# Antibody Fv design against a bacterial NIPSNAP family protein

Target sequence: MITCVIEYDIDPFQIQEFTRYAQAWPTIIERCGGDLTGYYVPHEGATTHGLALINFPSLAAYEQYRQALRQDPDAQKNIEFSRQTRCIRKECRSFLRRV

Starting Fv: VH: DVQLQESGPSLVKPSQTLSLTCSVTGDSISRGLWSWIRKFPGNRLEYMGYVIMGGRTRYNPSLKSRISITRDTSKNQYYLDLNSVTTEDTATYYCANDGSIYWGQGTLVTVSA VL: DIVLTQSPATLSVTPGNSVSLSCRASQSIYTTLHWYQQKSHESPRLLIKYADELLSGIPSRFRGRGRGTRFRLSINSVETEDFGMYFCQQTAQRILTFGGGTKLEIK

The site on this NIPSNAP family protein centred on a helical stretch from Gln16 to Arg31, with Asp35 and Leu36 on the following strand and Asp74 and Lys77 nearby. The antibody's heavy chain (HC) initially lay over Glu30 to Asp35, while its light chain (LC) ran along the helix.

Antibody residues are marked HC or LC and numbered sequentially along each chain; unmarked residues belong to the target. All structures were predicted, and each effect on binding was judged from how a model scored the interface, without any measurement.

## 1. LC Tyr30Leu

LC Tyr30, in CDR-L1, rested against Gln16 and Arg20. Replacing it with leucine was expected to hurt binding badly, and the starting design was kept. The model could not place this variant reliably, so its contacts offered no explanation.

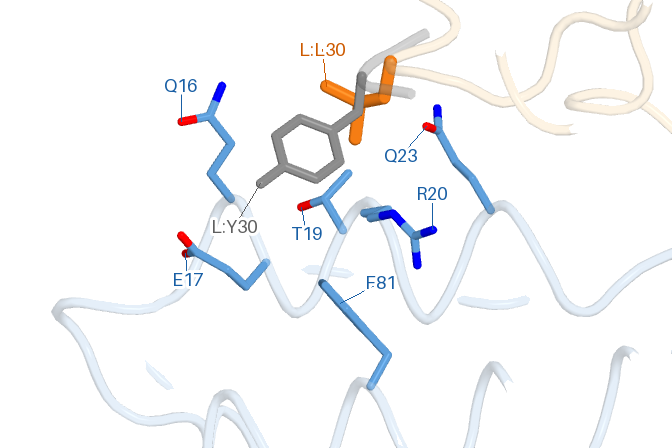
LC Tyr30Leu near Gln16, Arg20 and Gln23, with the old side chain in gray, the new one in orange and target residues in blue. Throughout, dashed lines are the polar contacts of just the one model drawn; the discussion ignores those that don't recur across predictions.

## 2. HC Gly54Tyr

HC Gly54, in CDR-H2, had no consistent contact with the target. Tyrosine here was superior by the score and was carried forward. Its ring lay against Pro57 and Ala61, probably covering nonpolar surface that glycine could not reach. HC Arg58 also gained a salt bridge to Asp35 and a hydrogen bond to the Leu36 backbone.

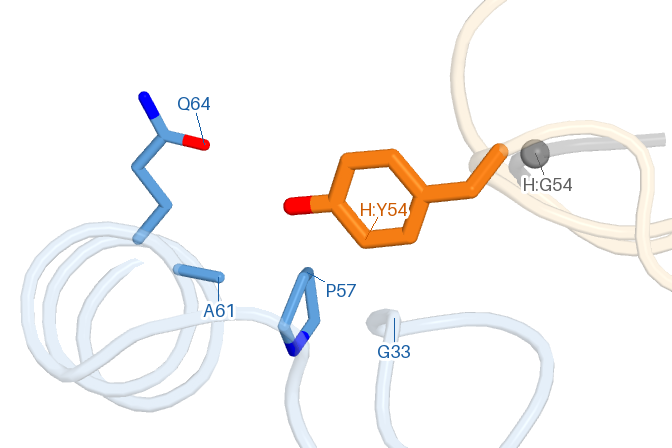
HC Gly54Tyr beside Pro57, Ala61 and Gln64.

## 3. HC Arg56Tyr + LC Tyr30Arg

HC Arg56, in CDR-H2, formed a salt bridge with Asp35, and LC Tyr30 now sat against Thr19 and Gln23. The pair was far inferior by the score to the best design so far and was dropped. HC Tyr56 still touched Asp35 but had no charge to pair with it, while LC Arg30 only grazed Gln23. Either loss could have contributed.

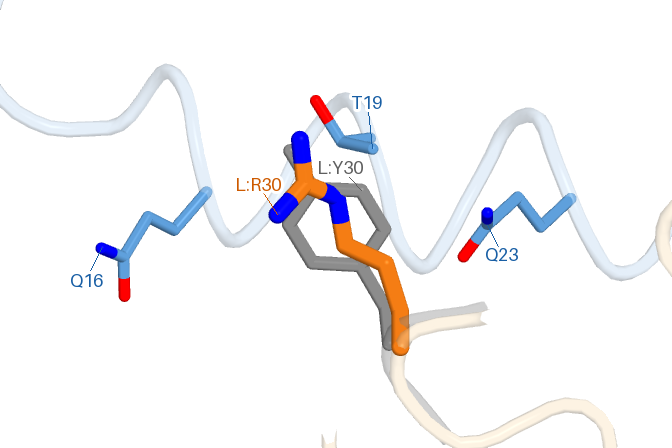
LC Tyr30Arg near Gln16, Thr19 and Gln23.

## 4. HC Gly99Arg

HC Gly99, in CDR-H3, made only faint contact with Arg31. Arginine was expected to hurt and was not kept. It formed a salt bridge with Asp74 but also pressed its positive charge against Arg31, and that repulsion may have outweighed the gain. The HC Arg58 bond to Leu36 and the LC Ala92 contact with Gln23 disappeared too.

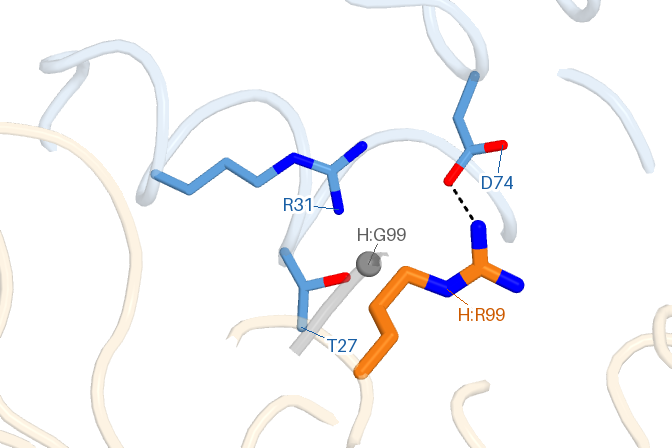
HC Gly99Arg near Thr27, Arg31 and Asp74, with the old binder superimposed on the new pose.

## 5. LC Arg94His

LC Arg94, in CDR-L3, lay against Pro26 and Leu36, formed a salt bridge with Glu30, and hydrogen-bonded to the backbone of Leu36 and Thr37. Histidine proved inferior by the score, so arginine stayed. Shorter and mostly uncharged, it held no lasting contact with the target, presumably for lack of reach.

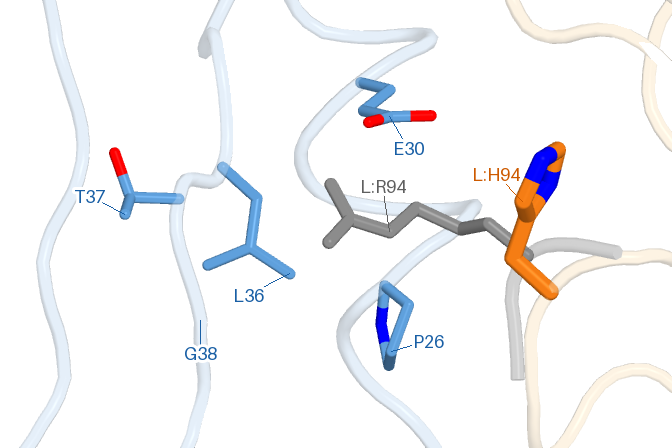
LC Arg94His near Pro26, Glu30, Leu36 and Thr37.

## 6. LC Arg94Lys

Lysine next replaced the arginine that linked Glu30 to the target's strand. This change was expected to hurt and was discarded. LC Lys94 touched Glu30 and bonded to the Leu36 backbone, but lacked the salt bridge and the Thr37 bond; HC Tyr50 also lost hold of Glu30. Positive charge alone seemed insufficient, perhaps because arginine's broad guanidinium group can serve several partners at once.

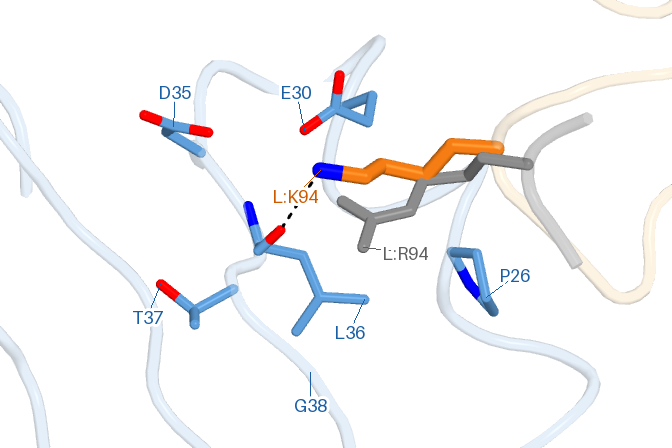
LC Arg94Lys near Glu30, Leu36 and Thr37.

## 7. LC Arg94Thr

The same arginine, with its bonds to Glu30, Leu36 and Thr37, was changed to threonine. By the score the variant was inferior, and arginine remained. LC Thr94 merely rested against Glu30 and was probably too short to reach the strand's backbone.

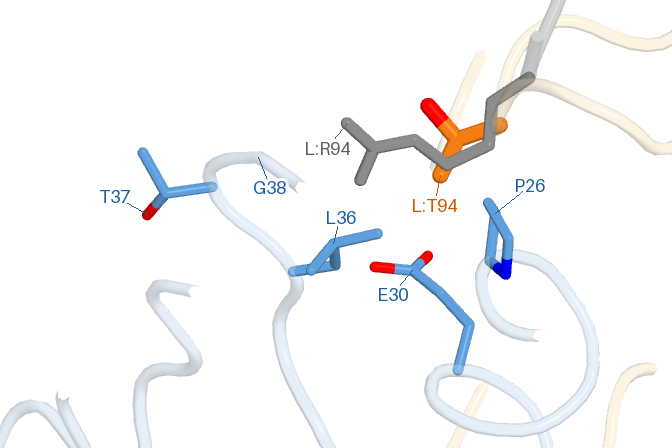
LC Arg94Thr near Pro26, Glu30, Leu36 and Thr37.

## 8. HC Tyr54Glu

HC Tyr54 covered Pro57 and Ala61. Glutamate in its place was expected to hurt, so tyrosine was retained. HC Glu54 hardly reached Pro57, and the HC Arg58 contacts gained in trial 2 vanished. A charged group was likely a poor match for this nonpolar patch.

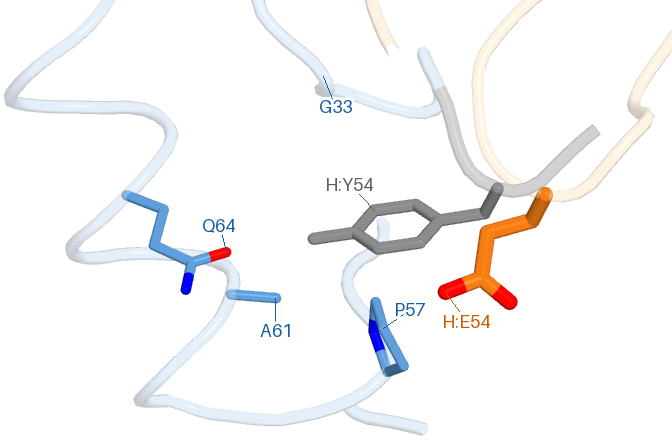
HC Tyr54Glu beside Pro57 and Ala61.

## 9. LC Tyr30Ser

LC Tyr30, lying against Thr19 and Gln23, was changed to serine. The result was far superior by the score and became the best design so far. LC Ser30 touched Arg20 and hydrogen-bonded to Gln23 through both its backbone and side chain, while LC Thr31 gained packing against Arg20. A small polar residue may have let the loop settle against the helix in a way that tyrosine, leucine and arginine did not.

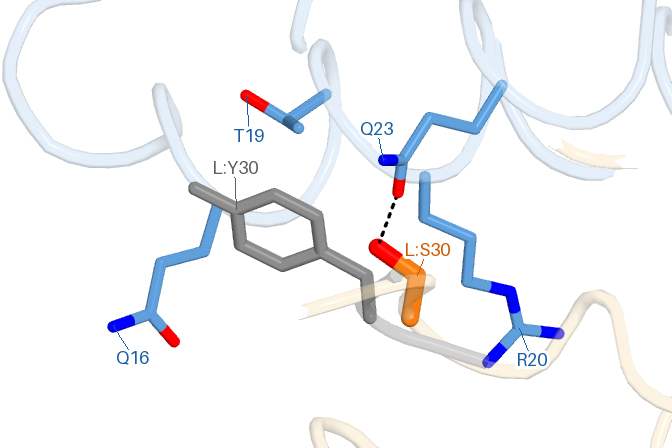
LC Tyr30Ser near Thr19, Arg20 and Gln23.

## 10. LC Thr31Asp + LC Thr32Val

In CDR-L1, LC Thr31 hydrogen-bonded to Arg20, and LC Thr32 only brushed Gln23 and Ala24. Together the changes were expected to help, and both were carried forward. LC Asp31 formed a salt bridge with Arg20, and LC Val32 sat more firmly against Gln23 and Ala24. Charge pairing and nonpolar packing were both plausible causes, but neither change was tested alone.

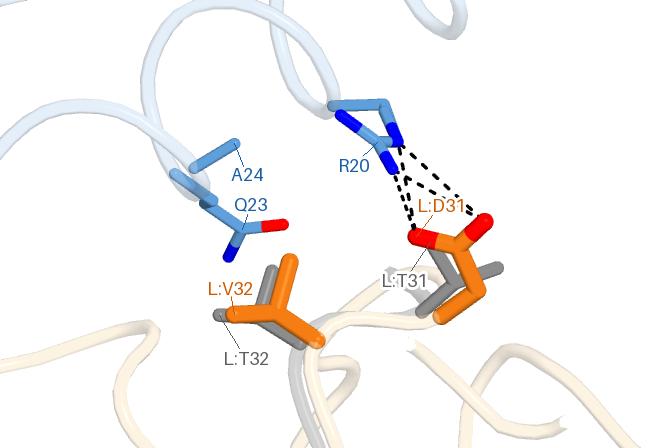
LC Thr31Asp + LC Thr32Val beside Arg20, Gln23 and Ala24.

## 11. HC Tyr50Asn

HC Tyr50, in CDR-H2, lay against Glu30 and hydrogen-bonded to it. Asparagine was inferior by the score and was set aside. Though polar, it appeared too short to keep contact with the target. LC Arg94 also lost its salt bridge to Glu30, suggesting that the tyrosine helped organize that cluster.

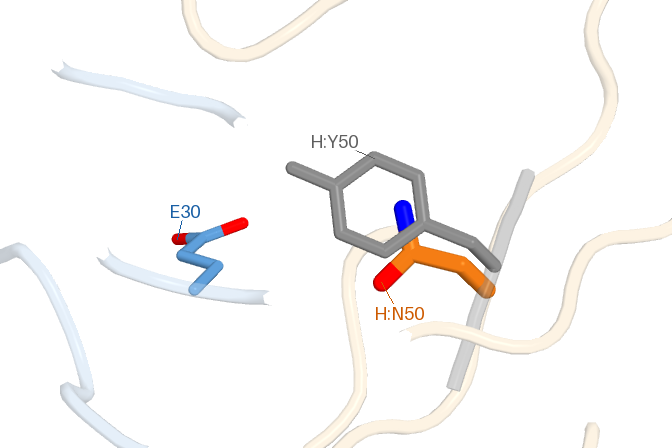
HC Tyr50Asn near Glu30.

## 12. LC Ile29Val

LC Ile29, in CDR-L1, scarcely touched Gln23. Valine left the score about level, and the change was not adopted. Its contact was equally faint, so the missing methyl group probably mattered little to the interface.

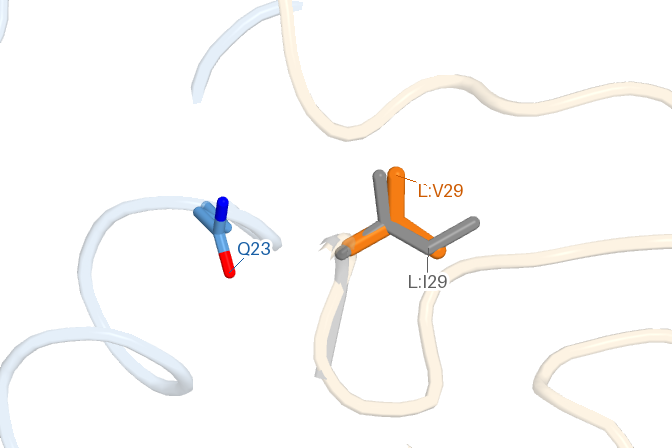
LC Ile29Val near Gln23.

## 13. HC Leu33Tyr + LC Ser30Tyr

HC Leu33, in CDR-H1, lay against Thr27 and Arg31, while LC Ser30 touched Arg20 and bonded to Gln23. The two tyrosines were expected to hurt substantially, and neither was kept. HC Tyr33 retained the same partners, whereas LC Tyr30 leaned on Gln16 and Arg20 without the Gln23 bond. Trial 9 made the loss of serine the likelier cause, though a cost from HC Tyr33 could not be excluded.

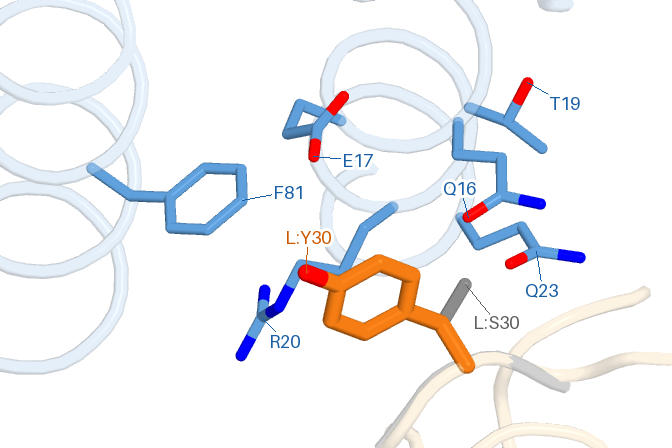
LC Ser30Tyr near Gln16, Arg20 and Gln23.

## 14. LC Thr91Asp + LC Ala92Gln

In CDR-L3, LC Thr91 lightly touched Gln23 and Thr27, and LC Ala92 sat against Gln23. This combination came out far inferior by the score and was dropped. LC Asp91 gained a hydrogen bond to Thr27 and LC Gln92 still met Gln23, but the HC Arg58 bridge to Asp35 and the LC Arg94 bond to Thr37 were lost. Burying an unpaired charge or adding bulk may have disturbed the fit; the trial could not separate the two.

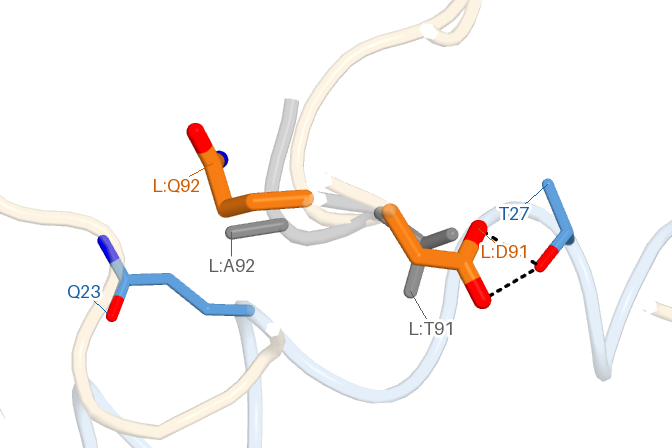
LC Thr91Asp + LC Ala92Gln beside Gln23 and Thr27.

## 15. HC Gly32Arg + LC Ile29Leu

HC Gly32, in CDR-H1, shared a backbone-to-backbone hydrogen bond with Arg31, and LC Ile29 grazed Gln23. The pair was expected to make little difference and was not carried forward. HC Arg32 formed a salt bridge with Asp72 but gave up the backbone bond and brought like charge close to Arg31, effects that may have cancelled. LC Leu29 stayed marginal to the interface.

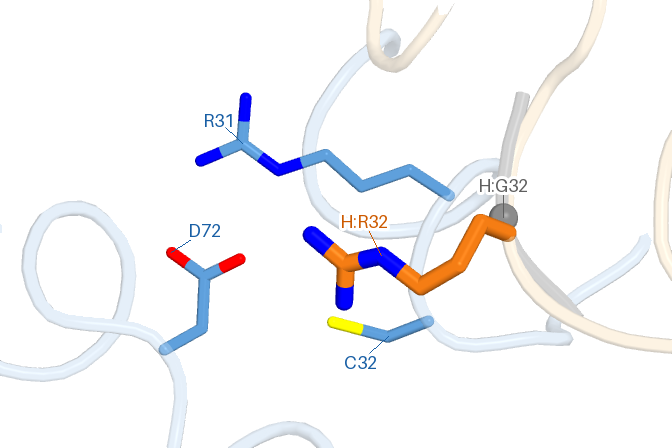
HC Gly32Arg near Arg31 and Asp72.

## 16. LC Leu96Trp

LC Leu96, in CDR-L3, rested on Thr27. Tryptophan scored about the same, so leucine stayed. The larger side chain reached Pro26 as well as Thr27, but HC Leu33 lost its contact with Thr27, so packing was perhaps just redistributed.

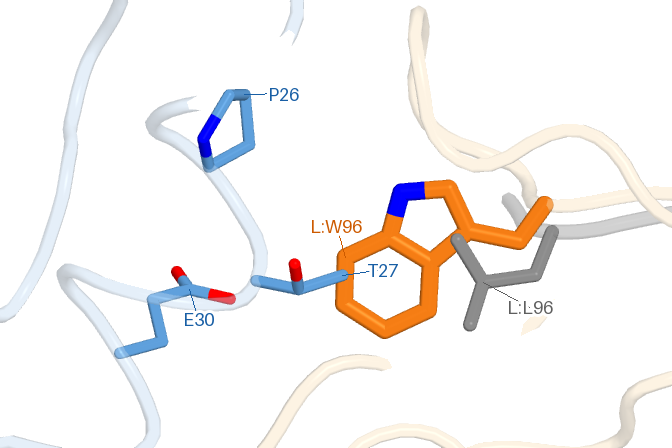
LC Leu96Trp near Pro26 and Thr27.

## 17. HC Arg56His

HC Arg56 lay against Asp35 and formed a salt bridge with it. Histidine was expected neither to help nor to hurt appreciably, and arginine was kept. HC His56 preserved the contact without the salt bridge, which was possibly dispensable because HC Arg58 also paired with Asp35. This hinted that LC Tyr30Arg was the costlier change in trial 3, although HC Tyr56 was never tested alone.

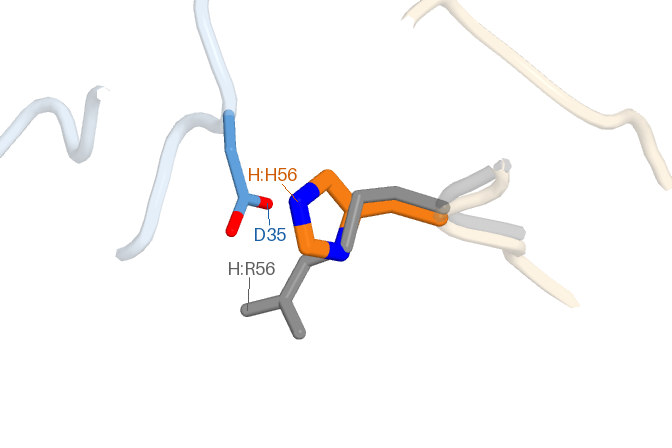
HC Arg56His beside Asp35.

## Final design and what the target wants

The best design came from trial 10 and carried HC Gly54Tyr + LC Tyr30Ser + LC Thr31Asp + LC Thr32Val. It was far superior to the start by the score, and its interface was modelled with confidence.

Final Fv: VH: DVQLQESGPSLVKPSQTLSLTCSVTGDSISRGLWSWIRKFPGNRLEYMGYVIMYGRTRYNPSLKSRISITRDTSKNQYYLDLNSVTTEDTATYYCANDGSIYWGQGTLVTVSA VL: DIVLTQSPATLSVTPGNSVSLSCRASQSISDVLHWYQQKSHESPRLLIKYADELLSGIPSRFRGRGRGTRFRLSINSVETEDFGMYFCQQTAQRILTFGGGTKLEIK

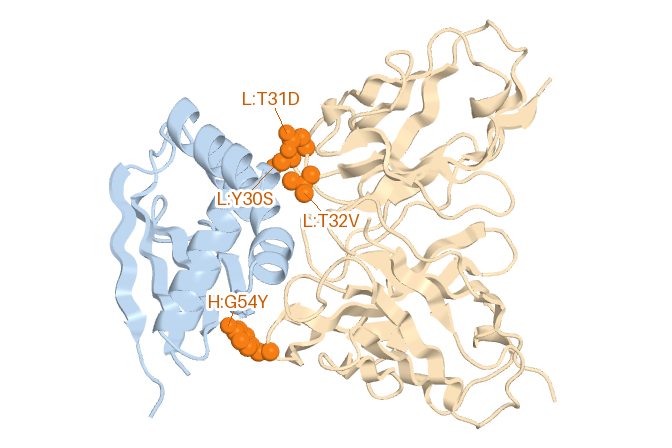
The final complex, with the target in pale blue, the binder in pale orange and side chains that differ from the start as orange spheres.

The predictions favored a small polar residue at LC 30 that could hydrogen-bond to Gln23. Beside it they favored, as a pair, an acid at LC 31 facing Arg20 and a compact nonpolar residue at LC 32 against Gln23 and Ala24. Around Glu30 they preferred long side chains with hydrogen-bonding tips: tyrosine at HC 50, and arginine at LC 94, which also reached the backbone of Leu36 and Thr37. HC Arg58 joined this cluster but was never varied. An aromatic ring at HC 54 suited Pro57 and Ala61.

The predictions argued against bulky residues at LC 30, substitutes for LC Arg94, a short side chain at HC 50, an acid at HC 54, and aspartate with glutamine at LC 91 and 92. Arginines placed next to Arg31 brought no predicted gain, even when they found a salt bridge. LC 29, LC 96 and HC 56 tolerated some variation, with no expected benefit.